The target was UPF0248 protein AYL30_005480 from Candidatus Bathyarchaeota.

Target sequence: MPKKPRSREIIEQILWDKRFKAEDYILSYVHRGAVGERRNIPLNRILNVKHSWISFIDEEGVESRIPLHRVVEIRNVKTGRRVWAKASA

Starting antibody Fv, with heavy (HC) and light (LC) chains each numbered sequentially: VH: DVQLVESGGGLVQPGGSLRLSCTVSGISVSKLHMTWVRQAPGKGLEYIGYINKKGTTNYADSVKGRFTISKDTSKNTVYLQMNSLRAEDTAVYYCARFDNDNIRLDLWGQGTLVTVSS VL: DIQMTQSPSTLSASVGDRVTITCQSSQNDFGLRRLSWYQQKPGKAPKLLIYWAYRLQSGVPSRFSGSGSGTEFTLTISSLQPDDFATYYCAGLGPNVRWTFGQGTKLEIK

A model of the two together, with the target as the first chain:
């Protein structure tokens, strides 16, 4: 079985490959300071993808950074399909 | 349709102050992220500052401490307060909408000229 | 922060020519510094042509196209029209929502 791609690799594919529309995808991550709380980022608002973190512009127009290990899901919002998910603990 | 109209430009002496307005129609200014960009005569475009829809601001180093961006939702207007003006601040000043979904400046006003001269 | 360098500074061309303008950024991010291209005619505000390096803004003629990633980006006009003589700027978004513009490329009729 091929190895499961990292979340970064899926994010990079959606952002680099012109066949994808980044606005059709959302990324869900665990928010700091709230147990079980998730936040969503449309991929079209991602500014930088680094080895261990991403940066994005939020709905308020503020640049924020999150560690990639907090990403739990990437989903296509038009089809409902989950294109990446973190393995259950 | 959303429109942006700058006003308040004019002649001012070095060390003086001037307030520019960017009047918004077609949408509430509370839903906009707004950028100020200037252009000195015969020169290129220069970023000045930014205000998000909640009122948080950021400024270019060249104007930080002298310029202040604010909103007035009752007048649907974004302001650029310019203090301690210098000759190098002479420019046409534009306001432009920042579309944070597509990372672009997709709507521009027509500009207003500020001349700083003795 | 990002510095944007355009080339050439001035370009002379004839109607019907294919022209290319280059923009280089000083930083090699994962190509995600969203680059946009603007057209400006004398006495007028800039007009957005291309965003996301390659996406055509609504209402812009299809003869305009953008490409590139990383640190090098291009604007191409496939068949120059009289309405295209203008100054062109690239722009990238840096940290803290700070835009950086290239110095501009003036496209003149030959």

All structures and outcomes here were computed predictions, not measurements.

The first round combined LC F30L, R55N, L93N and V97I, and ranked far lower than the starting design, which remained the working design. No reliable pose emerged, so the new contacts were unknown. LC Arg55 had formed a salt bridge with target Glu23, which a neutral asparagine could not replace.

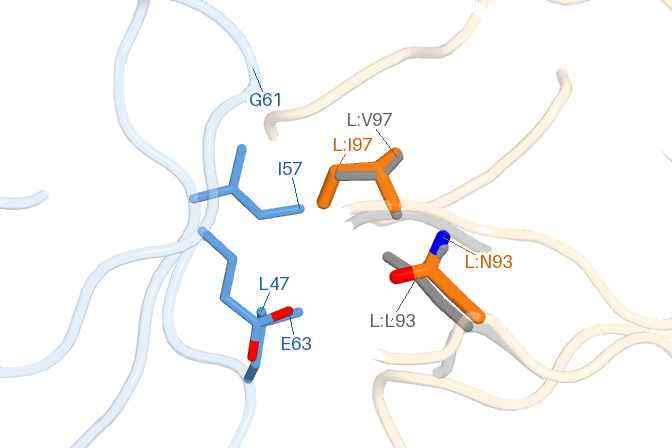
LC V97I and L93N near target Leu47, Ile57, Gly61 and Glu63, with old side chains gray, new ones orange and target residues blue. Dashes in these pictures mark polar contacts in a single prediction; only those that persist from model to model count as bonds in the text.

With HC N100Q and D101N plus LC V97I, predicted binding was stronger, and this became the working design. In CDR-H3, the longer Gln100 gave up a hydrogen bond to the target's Asp58 backbone but packed against Arg45 as well as Ile57. HC Asn101 traded a salt bridge to target Arg45 for a hydrogen bond and kept its backbone bond to Asn44. LC Ile97 rested on target Ile57, which valine had only grazed. Better packing may have outweighed the lost polar contacts.

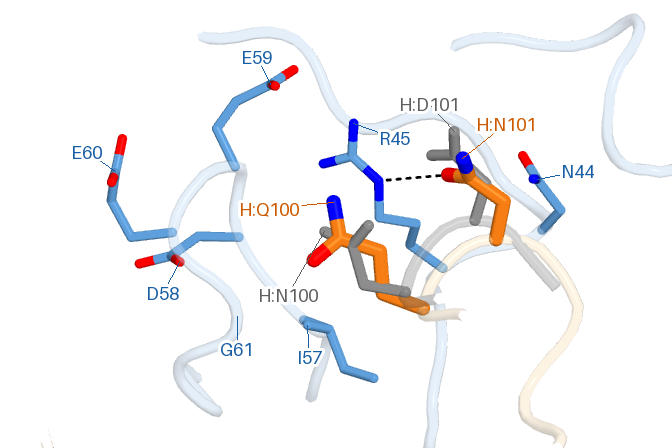
HC N100Q and D101N beside target Asn44, Arg45 and Ile57 to Gly61.

LC F30R, G31S, R34F and I97M were predicted to impair binding. In CDR-L1, Arg30 gained a salt bridge to target Glu12 but sat close to the like charge of Arg8. LC Ser31 made a backbone bond to target Asn48, LC Phe34 added Ile46 to its Leu47 contact, and LC Met97 stayed on Ile57. Charge repulsion and the loss of HC Asn101's bond to target Arg45 may have offset those gains.

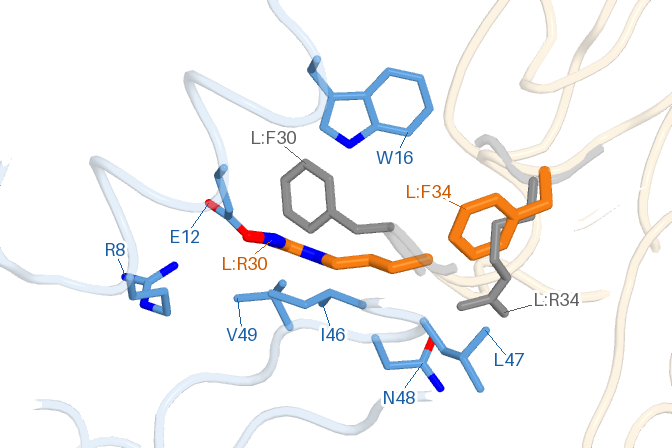
LC F30R and R34F with target Arg8, Glu12, Trp16 and Ile46 to Val49.

The modelled interface deteriorated under HC Y50K and K54E with LC R33K. In CDR-H2, Tyr50 had hydrogen-bonded to the target's Gly61 backbone, whereas lysine made no lasting contact. HC Glu54 still lay against target Glu60, now plausibly repelling it, and LC Lys33 only brushed target Trp16, where arginine had packed.

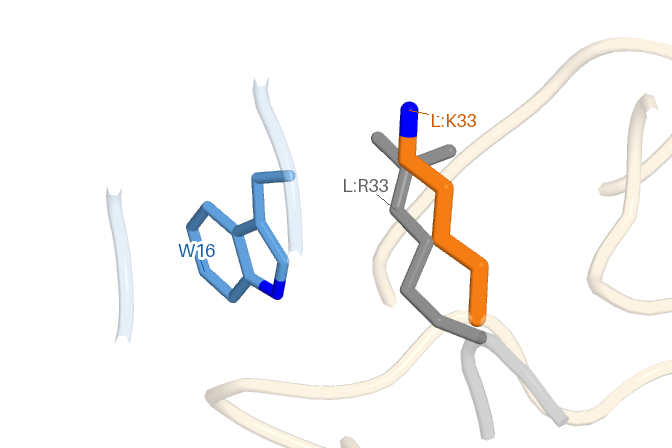
LC R33K beside target Trp16.

HC Q100T with LC R33D and R55N ranked lower. All three side chains were shorter and apparently fell short of former partners. HC Thr100 kept target Ile57 but lost Arg45, LC Asp33 scarcely reached Trp16, and LC Asn55 left Glu23 without its salt bridge.

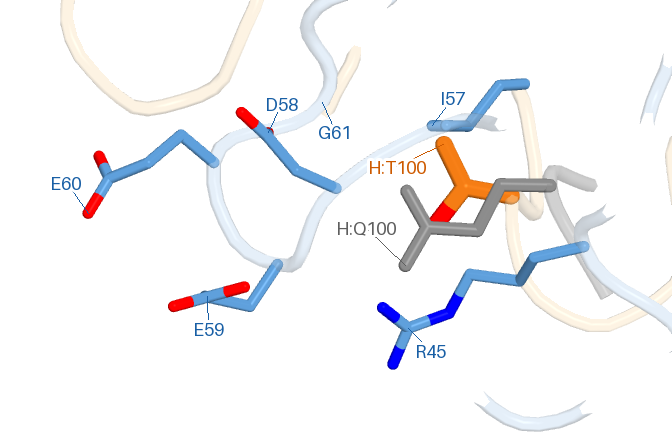
HC Q100T with target Arg45 and Ile57 to Gly61.

Predicted binding was weaker after HC F98L and LC D29Y, F30Y and G31S. HC Leu98 lost the phenyl ring's contact with target Ile57, although HC Ile103 now packed there. LC Tyr29 gave up a salt bridge to target Lys50, while LC Tyr30 and Ser31 stayed as peripheral as their predecessors.

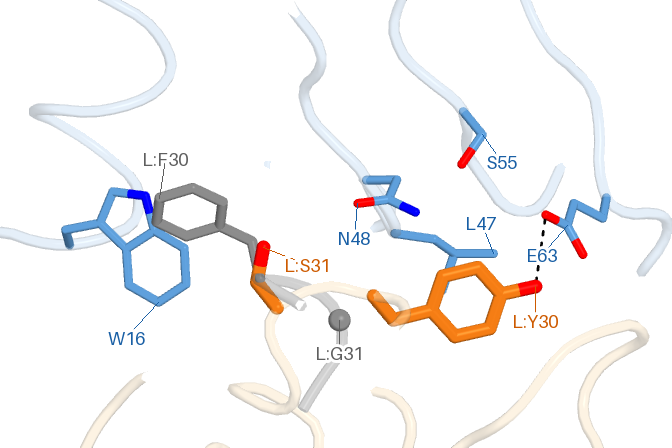
LC F30Y and G31S near target Trp16, Leu47, Asn48 and Glu63, with the old binder overlaid on the new pose.

A round of HC Q100W with LC W52Y and I97S was predicted to impair binding. HC Trp100 kept target Ile57 and exchanged Arg45 for Gly61, while HC Tyr50 and Lys53 lost their bonds to the target's Gly61 and Glu59 backbones. The bulky indole may have disturbed that loop's fit. LC Tyr52 gained a bond to the target's Asn44 backbone but left Ala22, and LC Ser97 swapped packing on Ile57 for a backbone bond to Glu63.

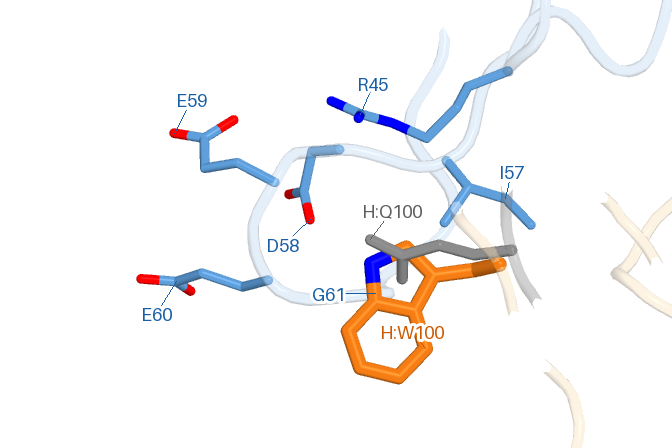
HC Q100W with target Arg45 and Ile57 to Gly61.

HC N101Y with LC F30L and R33W ranked below the working design. HC Tyr101 kept the backbone bond to target Asn44 but lay against Arg45 without the amide's hydrogen bond. LC Leu30 lost an already faint contact. LC Trp33 merely skimmed target Trp16 and Leu47, so its larger surface went mostly unused in this model.

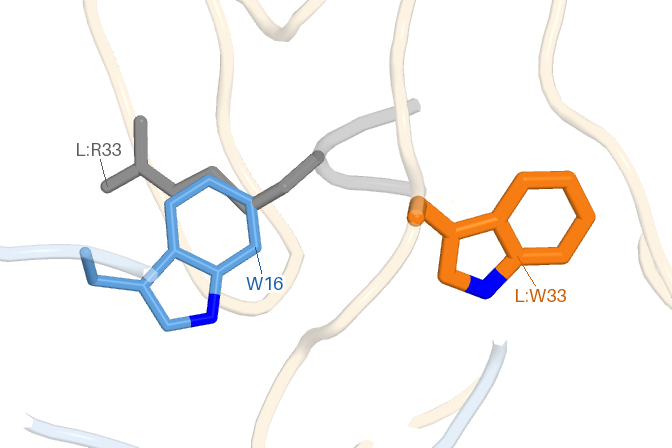
LC R33W beside target Trp16.

For HC K53Y and N101Q with LC R33K and W52T, the modelled interface deteriorated. HC Tyr53 stayed on target Glu60 but lost the bond to Glu59's backbone, and HC Gln101 hydrogen-bonded to Asn44 instead of Arg45. LC Lys33 moved from target Trp16 to Asn44 and Leu47, and LC Asp29 gained a bond to Asn48. CDR-L2 may have paid the price: its small Thr52 lost target Ala22 and Asn44, and its Arg55 lost the Glu23 salt bridge.

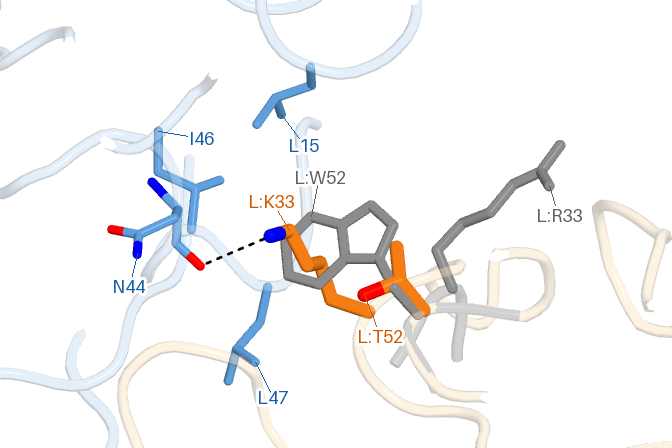
LC R33K and W52T near target Leu15, Asn44, Ile46 and Leu47, with the old binder overlaid on the new pose.

HC Y50L and I103L with LC L93I and I97P gave weaker predicted binding. HC Leu103 and LC Pro97 preserved packing on target Leu47 and Ile57 respectively. LC Ile93 settled onto target Leu47, and LC Arg55 gained contacts with Phe20 and Lys21. The clearest loss was again HC Tyr50's bond to target Gly61, which leucine's side chain could not make.

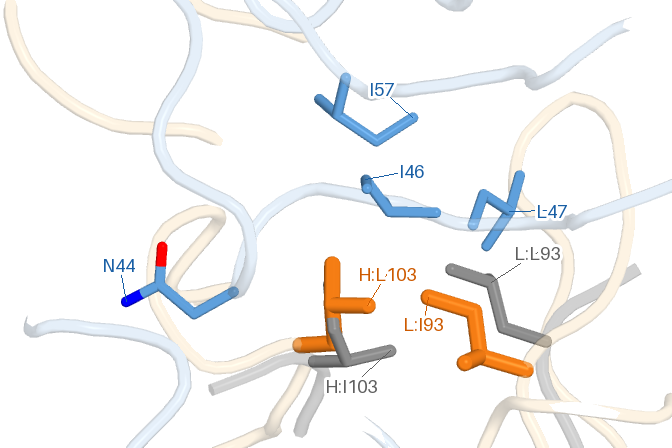
HC I103L and LC L93I with target Asn44, Ile46, Leu47 and Ile57.

HC N52D and N101S with LC R34T ranked far lower and yielded no dependable pose. HC Asn52 had bonded to the target's Glu60 backbone, and a carboxylate plausibly suited that acidic loop poorly. The other changes shortened side chains that had reached target Arg45 and Leu47.

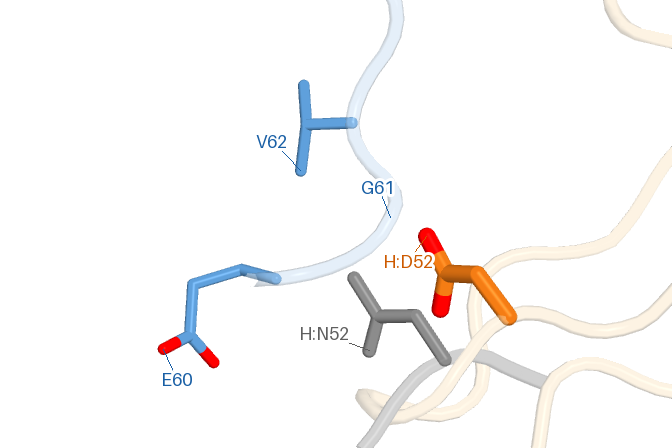
HC N52D beside target Glu60, Gly61 and Val62.

Introducing HC Q100P with LC R33P and Y54S was predicted to impair binding. HC Pro100 retained target Ile57 but not Arg45, LC Pro33 left Trp16 and only grazed Leu15, and LC Ser54 lost the aromatic ring's packing on Lys18. New contacts from LC Leu32 to target Leu47 and Asn48 apparently did not compensate.

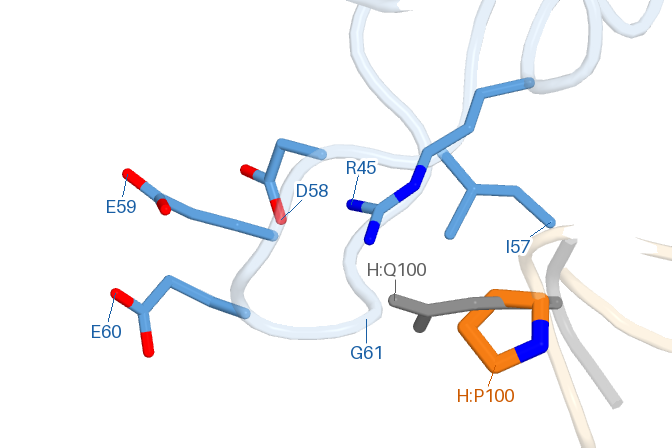
HC Q100P with target Arg45 and Ile57 to Gly61.

With HC N101L and I103V plus LC R33K and I97V, predicted binding was much weaker. HC Leu101 kept its backbone bond to target Asn44 but could not hydrogen-bond to Arg45. LC Lys33 and Val97 loosened their contacts with target Trp16 and Ile57. HC Val103 still packed on target Leu47, now joined by LC Leu93. These modest differences did not fully explain so large a drop.

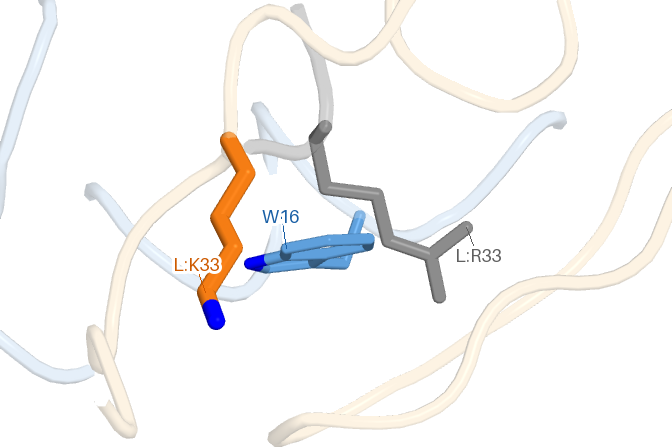
LC R33K beside target Trp16.

HC L32I and I103L with LC L32I and R33W improved the modelled interface and were carried forward. This time LC Trp33 packed across target Leu15, Trp16 and Leu47 and hydrogen-bonded to the backbone at Ile46 and Leu47, exploiting both the indole's broad face and its polar capacity. LC Ile32 closed onto target Trp16, and LC Leu93 onto Leu47. HC Leu103 touched the target only lightly, and HC Ile32 made no lasting contact. Tryptophan's different fit from the earlier round suggested that it depended on its neighbours.

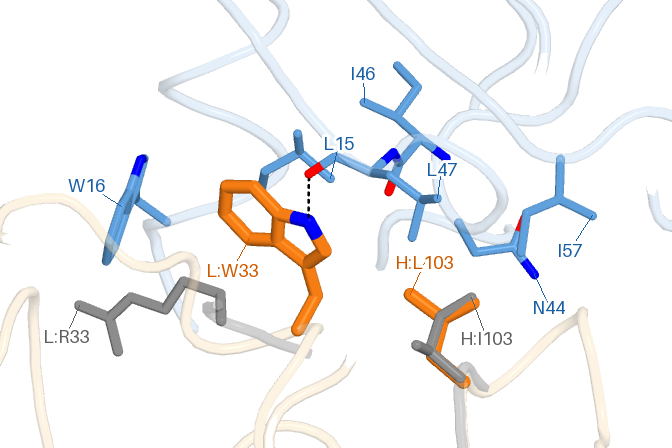
LC R33W and HC I103L with target Leu15, Trp16, Asn44, Ile46, Leu47 and Ile57.

The pair HC D99M and LC N96G ranked higher and entered the working design. HC position 99 had no stable target contact before or after, and LC Gly96 simply kept the backbone bond to target Glu63. The gains lay elsewhere, suggesting that the loops had resettled. HC Asn102 bonded backbone to backbone with target Asn44 as HC Asn101 let go of it, HC Lys53 formed a salt bridge with Glu59, and HC His33 reached Gly61.

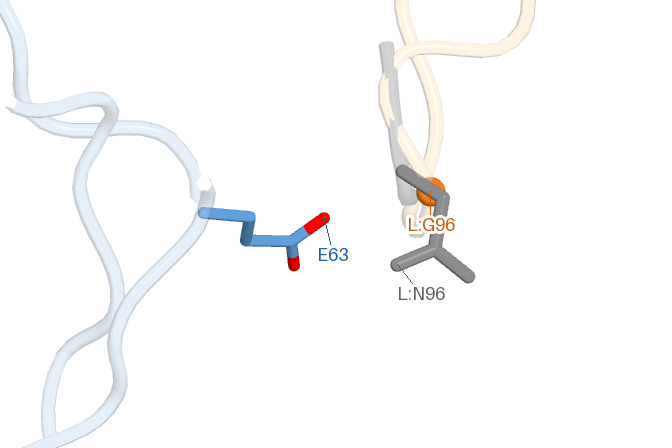
LC N96G beside target Glu63.

LC R34K, Y54L, G94R and G96S were predicted to impair binding severely. LC Lys34 stayed on target Leu47 but traded a bond to Asn48 for one to Ile46's backbone, and LC Ile97 lost Glu63. The other changed residues kept their contacts, and LC Arg55 gained a bond to target Phe20's backbone. Replacing both CDR-L3 glycines may have strained that loop, though the contacts left the size of the effect unexplained.

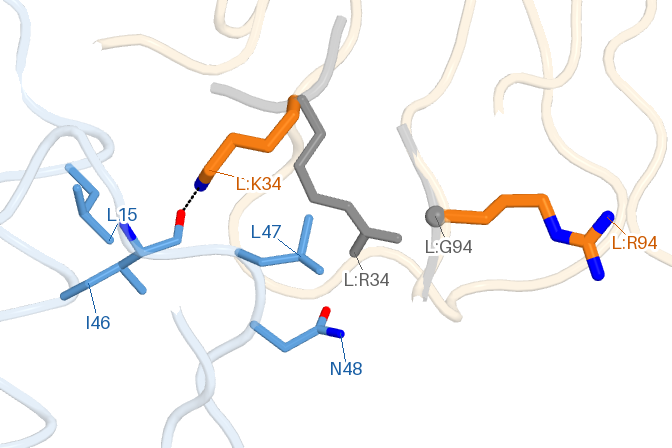
LC R34K and G94R with target Leu15 and Ile46 to Asn48.

Under HC N102K and LC I97L, the modelled interface deteriorated sharply. HC Asn102 had held target Asn44 through packing and through backbone and side-chain bonds, and lysine kept none of this. HC Asn101 regained its bond to target Asn44 but lost Arg45, and the recent contacts with Glu59 and Gly61 disappeared. LC Leu97 kept target Ile57 but not Glu63.

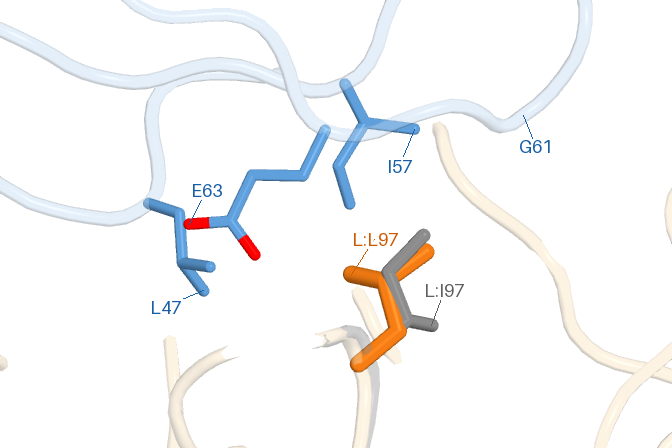
LC I97L with target Leu47, Ile57, Gly61 and Glu63.

HC N52Y with LC I32M and W33M ranked far lower, and the pose shifted. Both methionines still packed on target Trp16, but LC Met33 lost tryptophan's bonds to the target backbone. HC Tyr52 replaced the bond to target Glu60's backbone with broader packing, while HC His33 left that loop and HC Lys53 lost its bond to Glu59's backbone. New contacts from HC Thr56, HC Asn101 and LC Asp29 apparently could not make up for this.

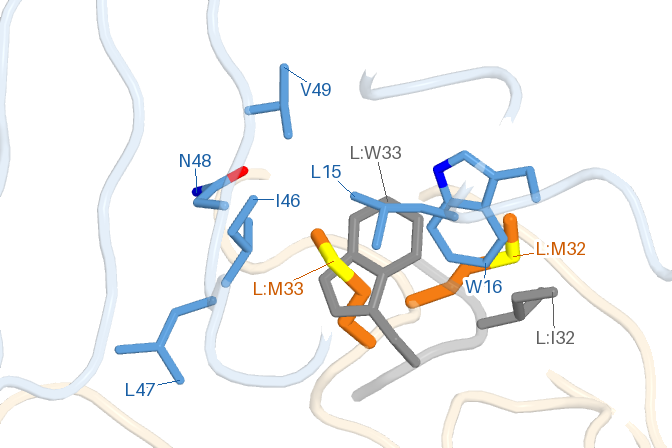
LC W33M and I32M with target Leu15, Trp16 and Ile46 to Val49.

The best design carried HC L32I, D99M, N100Q, D101N and I103L with LC L32I, R33W, N96G and V97I. It ranked far above the start and had a confidently predicted interface.

Final sequence: VH: DVQLVESGGGLVQPGGSLRLSCTVSGISVSKIHMTWVRQAPGKGLEYIGYINKKGTTNYADSVKGRFTISKDTSKNTVYLQMNSLRAEDTAVYYCARFMQNNLRLDLWGQGTLVTVSS VL: DIQMTQSPSTLSASVGDRVTITCQSSQNDFGIWRLSWYQQKPGKAPKLLIYWAYRLQSGVPSRFSGSGSGTEFTLTISSLQPDDFATYYCAGLGPGIRWTFGQGTKLEIK

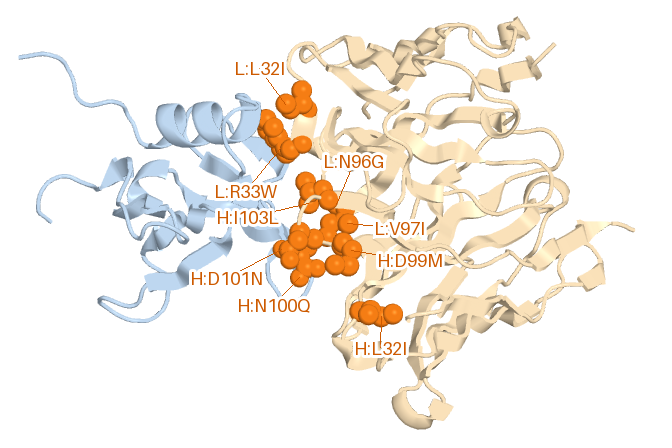
The final complex, with the target pale blue, the binder pale orange and side chains differing from the start as orange spheres.

Because changes always came in groups, preferences at single positions remained inferences. The predictions favored covering the target's hydrophobic Leu15, Trp16 and Leu47 with LC Ile32 and a well-seated LC Trp33 that also bonded to the backbone, supported by LC Arg34, LC Leu93 and HC Leu103. Target Ile57 suited packing from HC Phe98, HC Gln100 and LC Ile97, while target Asn44 and Arg45 suited neutral amides at HC 100 to 102. The target's acidic Glu59 to Gly61 loop favored hydrogen-bond donors at HC Tyr50, Asn52 and Lys53. CDR-L2 supplied aromatic packing through Trp52 and Tyr54, with Arg55 answering target Glu23.

The predictions disfavored acidic side chains near target Glu60, shortened side chains at established contacts, replacement of the CDR-L3 glycines, and extra bulk gained at the expense of hydrogen bonds to the target backbone.